# Editing a nanobody against sdz-33

The target is F-box associated domain-containing protein sdz-33 from Caenorhabditis elegans.

Target sequence: MATVPFPILCLPDFVLQKSLKLMGVVEHLCLSILSKNIKQLIATLKGYPKCFSFKFVPFTSLTVVGERFKHFSFRFDIDESSQNANLRSYTDEGTYITLTVPGFTVKHWIEHVAYVLCRNNSIKLVLWEPNIDEVYEIVKDMRTVEVVIVSSEIQSCHLLKLFPSLRYLGVYKAPISAQILTYNLLHLEVKTKVTLNDILISNCSNFSISGNDVSDKELNFFMRSWIKGSNPRLTKFYIRNSLRVRDPYLETVLFQNIDYIETHKKIYWRTFEISRPDGTKADVMWDPLYNSYFNMTVQH

Starting nanobody sequence: QVQLVESGGGLVQPGGSLRLSCAASGFTFSSSVMTWVRQAPGKGPEWIAVISSGGSIMRTDSTKGRFTISRDNAKNTLYLQMTSLKPEDTALYYCAKGSPWSGDYMDYRGPGTQVTVSS

Predicted complex (target, then binder):
């Protein structure tokens, strides 16, 4: 074995593939822009990240999550006149490499990274005051899109029209619209103001709410409405309160006019079972000590 | 039979510019990956920029984007455009056939051209 690096591009495909498997994400990106044959070989490797996230504004960046939860962050340097983009790799030591491919825009880079590094074409968007049409043009050929809206106003109707297969939506700072609430989402996460009426009209399967003032009387009304058949698609409902004053009569208010069975009593949580007339059951769990959460999970 | 000959170095003041050239012969330049490397006195060699046959570029942050690699396949010539030169850029600059990940990296290189940045 020589002390000089072995000529990797001259190796038989089997030996070359073994050598490539010992390299990391940054090395694979570097090699993938230098040789078309190496690009295709790297794309056939296994064990690469399940997804990557694409962040719009304040700067456009790409993060690839590799094995053992290693994060590889890239920032785009975009020429506004041509829309050509360079990709900068950022290392732990603050040193980075700039990659340039003639004619590559942000879209070309996303497609290239997905082809080379990502076998599961699942993308998470983090949007701050975006131009939704520009975002769509970049990601429209991706298989799975999850959208998280952070600190922005956004047109709910337009978003849903562009992403009709959307399964996960997070609404963190903008008011939530009835169109979003009634959409057939797998998961809706909300960190903005939600009213009892918003909960009652929701059509998502999993509904998670944080930082709200939903009262115990409102939760009682919601449960009574569910028993009567409301929210027919709901399988999980979760509220995380920041902090509430403990009410010694909380159980009385929460379960007023509700038939229930207490199934578990623990120091840190209590579990109850409620039923619809048709026999459908739900488990209700809440924090008796600090009243910090309420959870309802529909059984089969 | 591979030959690489650098030119365009010299003495320049801080903030100045230089364009280095590397004339290549004895191999198919247009299909080769090419690299600029520098070596400062008493230090090991440092690759600074790589260019593929198709014009894709990889460069290290050590030059802070002040250096631009390019090629003219019709003339079998590799270039390095250097701007905003600093005293720490003083080094022997040479071109090499291949990339830092090639097994033959540094086997085929020129004698280099000296760049000296001083007031």
């Amino acid at each position: 074995m020589a002390t000089v690096p072995f000529p990797i591009l001259c190796l038989p495909d089997f030996v070359l593939q073994k050598s490539l498997k010992l390299m990391g994400v940054v090395e694979h990106l570097c090699l993938s822009i230098l040789s078309k044959n190496i690009k295709q070989l790297i794309a056939t490797l296994k064990g690469y990240p399940k997804c990557f996230s694409f962040k719009f504004v304040p700067f456009t960046s790409l993060t690839v999550v590799g094995e053992r939860f290693k994060h590889f962050s890239f920032r785009f340097d975009i020429d506004e006149s041509s829309q050509n983009a360079n990709l900068r790799s950022y290392t732990d030591e603050g040193t980075y490499i700039t990659l340039t491919v003639p004619g590559f825009t942000v879209k070309h880079w996303i497609e290239h990274v997905a082809y080379v590094l990502c076998r599961n074409n699942s993308i998470k968007l983090v949007l701050w005051e975006p131009n939704i049409d520009e975002v769509y043009e970049i990601v429209k050929d991706m298989r799975t899109v999850e959208v998280v809206i952070v600190s922005s106003e956004i047109q709910s109707c337009h978003l849903l029209k562009l992403f009709p297969s959307l399964r996960y939506l997070g609404v963190y700072k903008a008011p939530i619209s009835a169109q979003i609430l009634t959409y057939n989402l797998l998961h809706l996460e909300v960190k903005t103001k939600v009213t009892l009426n918003d909960i009652l009209i929701s059509n998502c399967s999993n509904f998670s709410i944080s930082g709200n003032d939903v009262s115990d009387k409102e939760l009682n009304f919601f449960m009574r409405s569910w028993i009567k058949g409301s929210n027919p698609r709901l399988t999980k409902f979760y509220i995380r309160n920041s902090l509430r004053v403990r009410d010694p009569y909380l159980e009385t208010v929460l379960f007023q006019n509700i038939d229930y069975i207490e199934t578990h009593k623990k120091i840190y949580w209590r579990t109850f079972e409620i039923s619809r007339p048709d026999g459908t059951k739900a488990d209700v769990m809440w924090d008796p000590l600090y009243n910090s959460y309420f959870n309802m999970t529909v059984q089969h | 039979q591979v030959q690489l000959v650098e030119s365009g170095g010299g003495l320049v003041q801080p903030g100045g510019s230089l364009r280095l050239s590397c004339a290549a012969s004895g191999f198919t330049f247009s299909s080769s990956v090419m690299t600029w490397v520098r070596q400062a006195p008493g230090k090991g060699p440092e690759w600074i920029a790589v260019i593929s046959s198709g014009g894709s570029i990889m460069r290290t942050d050590s030059t802070k984007g002040r250096f631009t690699i390019s090629r003219d396949n019709a003339k079998n010539t590799l270039y390095l455009q250097m701007t905003s030169l600093k005293p720490e850029d003083t080094a022997l600059y040479y071109c090499a056939k291949g990339s830092p990940w090639s097994g033959d990296y540094m086997d085929y290189r020129g004698p280099g051209t000296q760049v000296t940045v001083s007031s």

All structures and binding effects here are model predictions, and experiments might show otherwise.

## Ser52Met and Met58Val

With Ser52Met and Met58Val in CDR2, the variant is predicted to bind far worse than its parent, the starting design. In the parent, Ser52 rests against target Leu34, and Met58 lies among target Cys30, Leu34, Ile97 and Leu99. The variant has no reliable pose, so crowding at 52 and lost reach at 58 are only possible causes. Neither edit is kept.

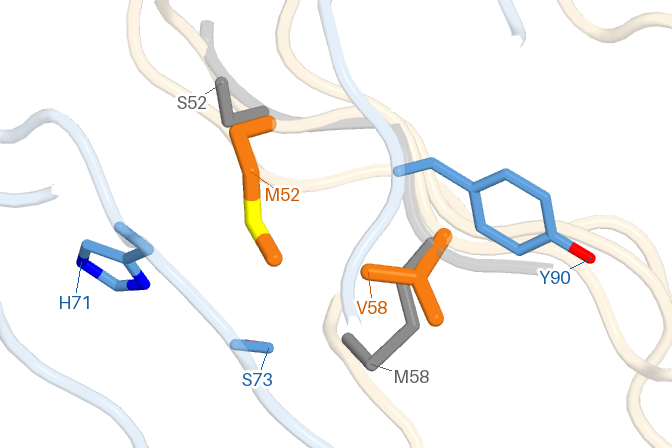
Met58Val and Ser52Met near target His71, Ser73 and Tyr90, with the parent overlaid on the new pose (old side chains gray, new orange, target blue). The close-ups each come from a single predicted structure, whose polar contacts are dashed; the description keeps to bonds found in a majority of the models.

## Ile57Thr and Trp101Ser

Predicted affinity decreases sharply with Ile57Thr in CDR2 and Trp101Ser in CDR3. The parent's Ile57 forms a backbone hydrogen bond with target Thr100, while Trp101 covers Cys30 and Leu31 on a target helix. Threonine could preserve that bond, but serine cannot replace an indole's surface, making Trp101Ser the likelier cause. The variant cannot be placed with confidence, and the parent stays.

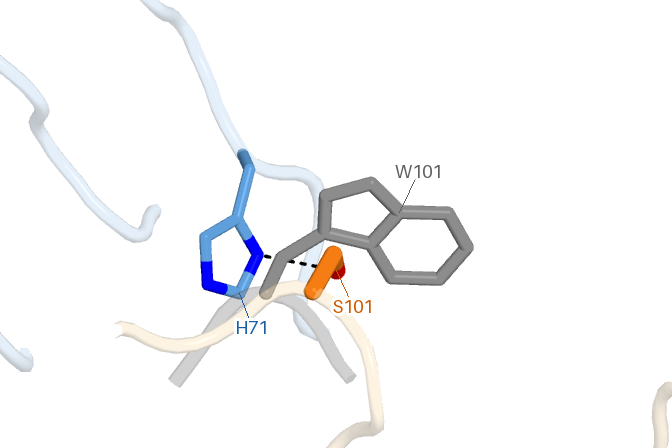
Trp101Ser near target His71, with the parent overlaid on the new pose.

## Ile57Thr and Pro100Arg

Pairing Ile57Thr with Pro100Arg in CDR3 is predicted to strengthen binding. Thr57 keeps the backbone bond to target Thr100, and Arg100 forms a salt bridge with target Glu93 where proline had no lasting contact. The charge pair may help, as may threonine's suitability for strand pairing, but their effects are not separated. This variant becomes the parent.

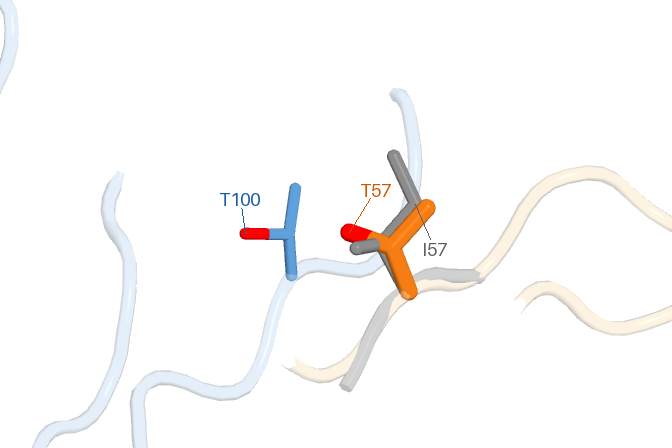
Ile57Thr beside target Thr100.

## Val33Tyr and Arg100Pro

Val33Tyr in CDR1, together with the reversion Arg100Pro, ranks far worse. The parent's Val33 only grazes target Leu34, and a tyrosine ring may be too large for that space. Proline also removes the charge that paired with target Glu93. No dependable pose emerges to distinguish these explanations, and both edits are dropped.

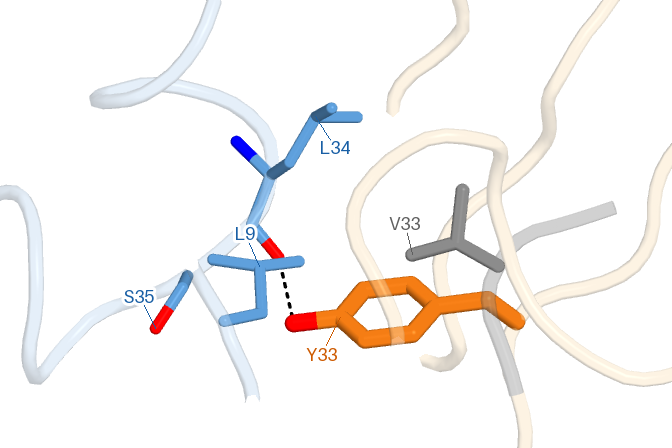
Val33Tyr with target Leu9, Leu34 and Ser35.

## Val50Phe and Gly103Tyr

The combination of Val50Phe in CDR2 and Gly103Tyr in CDR3 is predicted to be severely damaging. Val50 sits against target Leu34, whereas Phe50 finds no steady partner. Tyr103 turns glycine's glancing contacts into a backbone hydrogen bond with target Phe6 and packing against Pro7, but binder Met58 loses target Ile33. Losses along the helix plausibly outweigh the gains, and the parent is retained.

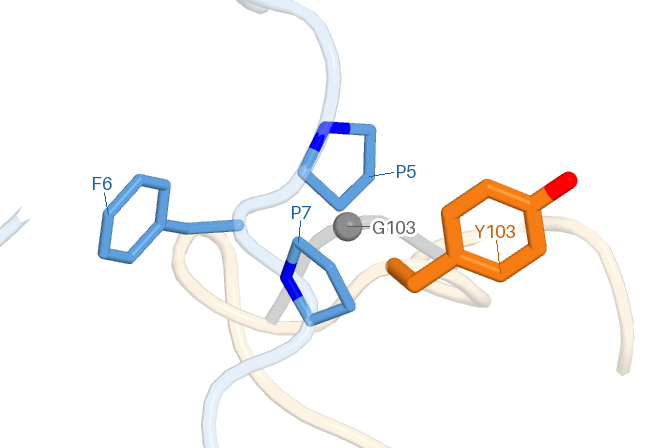
Gly103Tyr with target Pro5, Phe6 and Pro7.

## Ser53Glu, Ser56Thr and Arg100Pro

The CDR2 edits Ser53Glu and Ser56Thr, with Arg100Pro, are predicted to weaken binding greatly. In the parent, Ser53 has no stable target contact, but Ser56 hydrogen-bonds to the backbone of target Ile33 and fits against that residue and Val101. An added methyl group might disturb this fit, though the new negative charge or the lost salt bridge could also matter. The pose is uncertain, and no edit is kept.

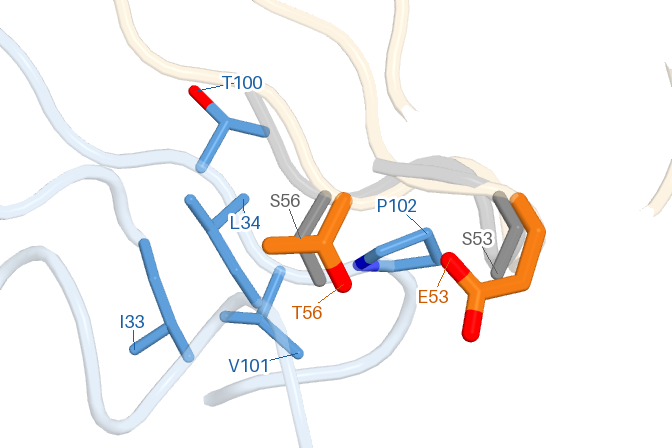
Ser56Thr and Ser53Glu with target Ile33, Leu34 and Val101.

## Ser99Phe and Arg100Pro

Predicted affinity increases slightly with Ser99Phe and Arg100Pro in CDR3. Ser99 merely brushes target Leu34, while Phe99 reaches target Ile8, Leu9, Leu31 and Leu34. Burying these aliphatic side chains may just offset the losses: the salt bridge to target Glu93, binder Met58's contacts with target Ile33 and Leu34, and binder Asp61's hydrogen bond to target Thr98. Both edits pass into the new parent.

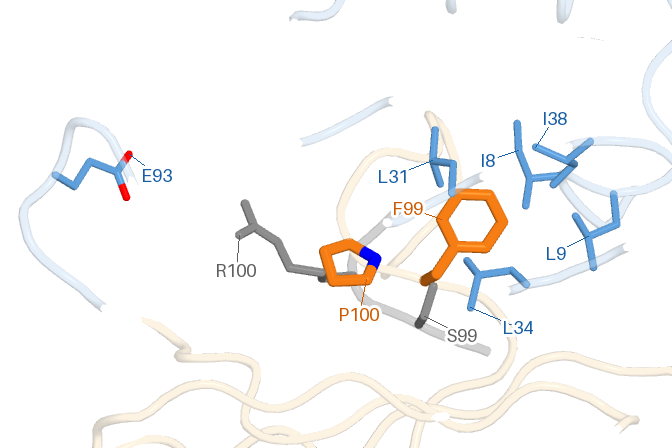
Ser99Phe and Arg100Pro with target Ile8, Leu9, Leu31, Leu34 and Glu93.

## Val50Thr, Met58Phe and Phe99Val

A variant carrying Val50Thr, Met58Phe and Phe99Val ranks far worse. In the parent, Val50 lightly touches target Leu34, Met58 spans target Cys30 and Leu99, and Phe99 covers the aliphatic cluster. A rigid ring may fit poorly where flexible methionine lies between helix and strand, but without a trustworthy pose no single edit can be blamed. The parent stands.

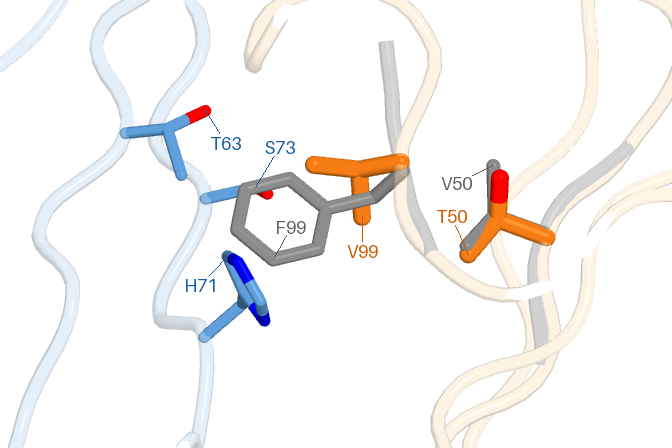
Phe99Val and Val50Thr near target Thr63, His71 and Ser73, with the parent overlaid on the new pose.

## Val33Leu, Ser52Ile, Phe99Ile and Ser102Ile

Together, Val33Leu, Ser52Ile, Phe99Ile and Ser102Ile are predicted to be strongly damaging. The parent's Val33 meets target Leu9, Ser52 meets Leu34 and Ser102 meets Ile8, all within the cluster that binder Phe99 covers. No convincing pose results, and the edits are discarded. As in the first variant, enlarging Ser52 accompanies a large loss, which suggests limited room there.

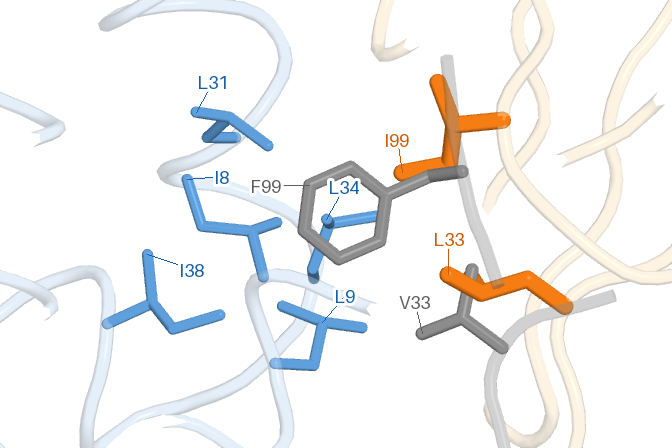
Phe99Ile and Val33Leu with target Ile8, Leu9, Leu31 and Leu34.

## Val33Ile, Thr60Val, Phe99Val, Ser102Leu and Gly103Pro

With Val33Ile, Thr60Val, Phe99Val, Ser102Leu and Gly103Pro, the nanobody is predicted to bind better. In CDR3, Val99 keeps target Leu31 and Leu34 but releases Ile8 and Leu9. Leu102 exchanges target Ile8 for Leu16 and Leu31, and Pro103 meets target Val15 and Ser19 where glycine had no steady contact.

Binder residue 33 shifts from target Leu9 to Leu34, and framework Val60 firms up a faint contact with target Thr95. Binder Val50 and Met58 also close onto target Leu34. Broader nonpolar coverage of the helices probably explains the gain, although no edit is isolated. All five are carried forward.

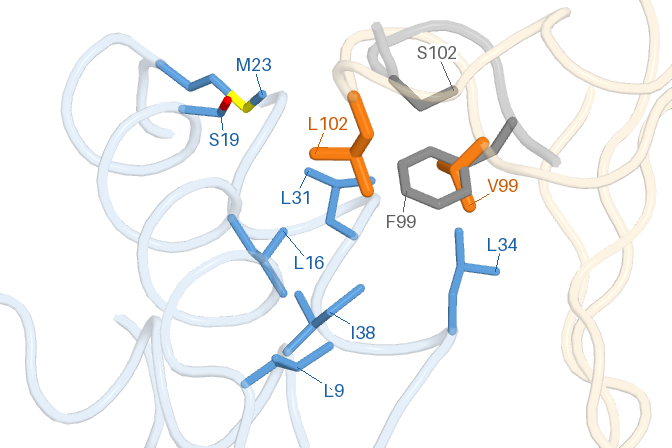
Phe99Val and Ser102Leu with target Leu9, Leu16, Leu31 and Leu34.

## Ile33Val and Pro103Arg

The variant with Ile33Val and Pro103Arg probably ranks worse. Binder Val33 still touches target Leu34, but Arg103 trades target Val15 and Ser19 for Pro5 and Phe6. The pose shifts, bringing the framework against the target's N-terminus, while binder Val60 loses target Thr95 and Trp101 loses target Met23. That exchange may be unfavorable, and the parent is kept.

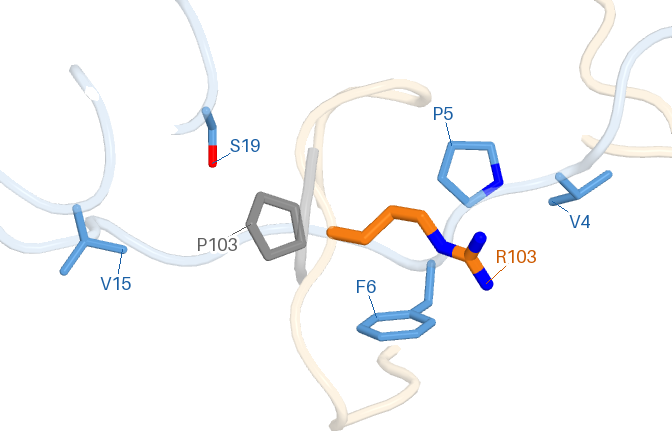
Pro103Arg with target Pro5, Phe6, Val15 and Ser19.

## Leu102Asp

Leu102Asp alone is predicted to weaken binding greatly. Leucine nestles against target Leu16 and Leu31, whereas aspartate makes no lasting contact, presumably because burying a carboxylate between leucines is costly. The effect spreads: binder Trp47, Met58 and Val60 lose target Ile97, Leu34 and Thr95, respectively. Leu102 stays.

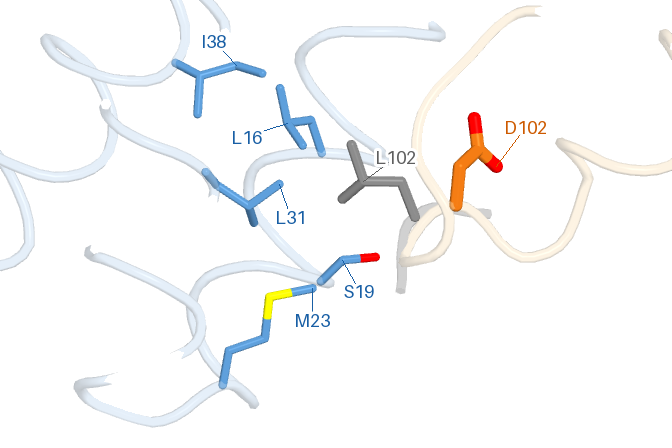
Leu102Asp with target Leu16, Met23 and Leu31.

## Trp101Tyr

Predicted affinity decreases with Trp101Tyr. The indole spans target Met23, Glu27, Cys30, Leu31 and Ile97, and tyrosine retains only Glu27. The smaller, more polar ring apparently cannot bridge helix and strand, and new contacts between the two chains' N-termini do not compensate. The parent keeps Trp101.

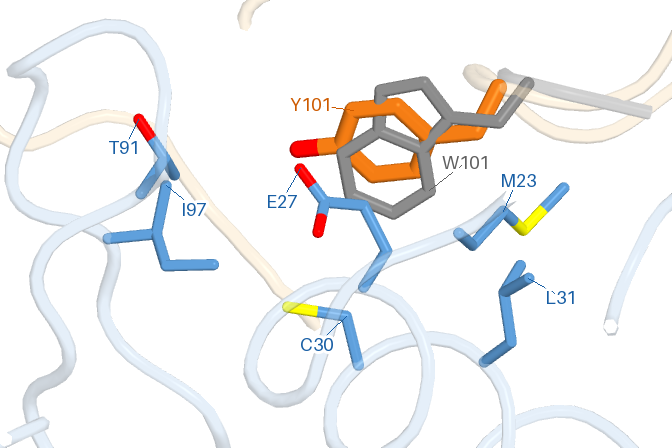
Trp101Tyr with target Met23, Glu27, Cys30, Leu31 and Ile97.

## Val50Ile and Pro103Arg

Val50Ile with Pro103Arg is predicted to be tolerated, ranking about level with the parent. Ile50 preserves the contact with target Leu34, while Arg103 gives up proline's contacts and finds no stable partner. Binder Val99 loses target Leu31 and Leu34, and Trp101 loses target Met23, but gains at target Pro7, Ile8 and Leu9 may balance this. Neither edit is adopted.

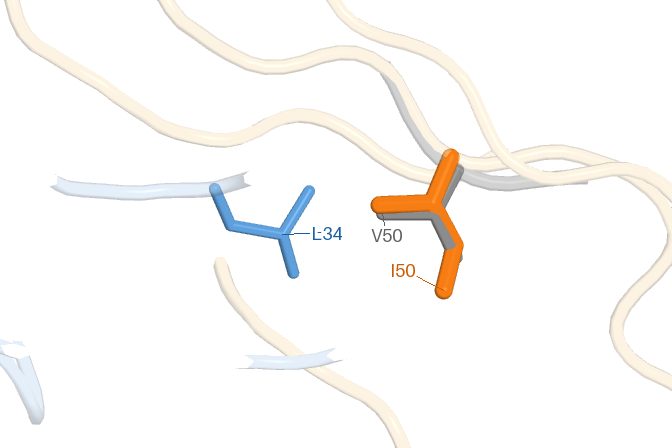
Val50Ile beside target Leu34.

## Val60Ile and Pro103Arg

Val60Ile and Pro103Arg leave predicted affinity essentially unchanged. Ile60 lies against target Thr95 as valine does, Arg103 again lacks a steady contact, and binder Val99 loses target Leu31. Proline's contacts with target Val15 and Ser19 therefore seem dispensable. The parent remains.

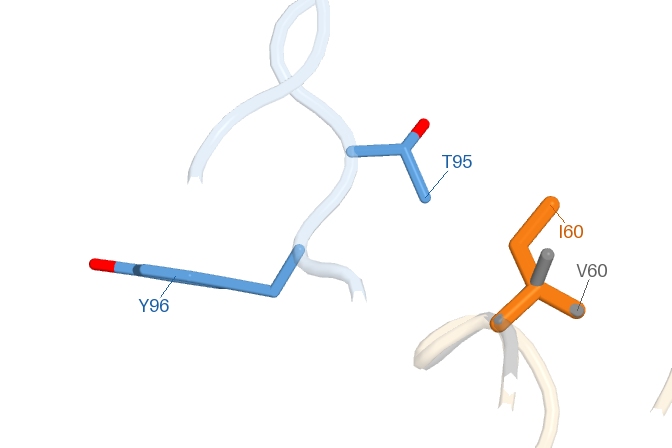
Val60Ile with target Thr95 and Tyr96.

## The final design and what the predictions favor

The best design carries Val33Ile, Ile57Thr, Thr60Val, Ser99Val, Ser102Leu and Gly103Pro. It is predicted to bind far better than the start, with moderate confidence in the modelled interface.

Final sequence: QVQLVESGGGLVQPGGSLRLSCAASGFTFSSSIMTWVRQAPGKGPEWIAVISSGGSTMRVDSTKGRFTISRDNAKNTLYLQMTSLKPEDTALYYCAKGVPWLPDYMDYRGPGTQVTVSS

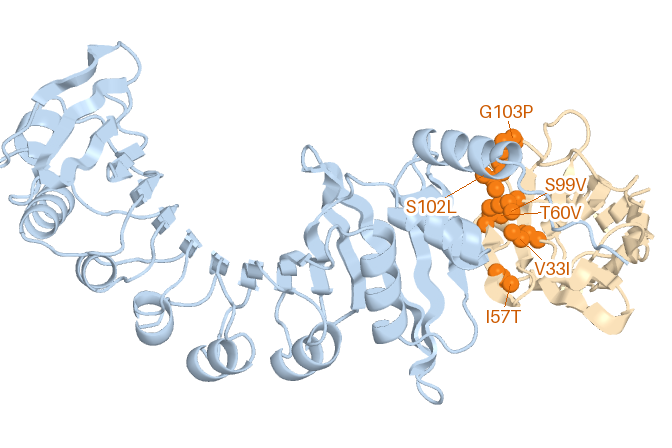
The final complex, with the target pale blue, the binder pale orange and side chains that differ from the start as orange spheres.

The predictions favor a binder that pairs with a target strand while covering the neighboring helices. The backbones of binder Thr57, Arg59 and Asp61 bond to target Thr100, Thr98 and Tyr96, and Asp61 adds a salt bridge to target Arg88. Single edits give the clearest side-chain preferences: a broad indole at binder position 101 and a nonpolar residue such as leucine at 102, both touching target Leu31.

Combined edits suggest, less firmly, surrounding target Leu34 with modest aliphatic residues at binder positions 33, 50 and 99 and methionine at 58, while keeping small serines at 52 and 56. Position 60 accepts valine or isoleucine, 103 is fairly permissive, and a salt bridge from 100 appears optional. The predictions disfavor aspartate at 102, smaller side chains at 101 and, more tentatively, aromatic rings at 33, 50 or 58.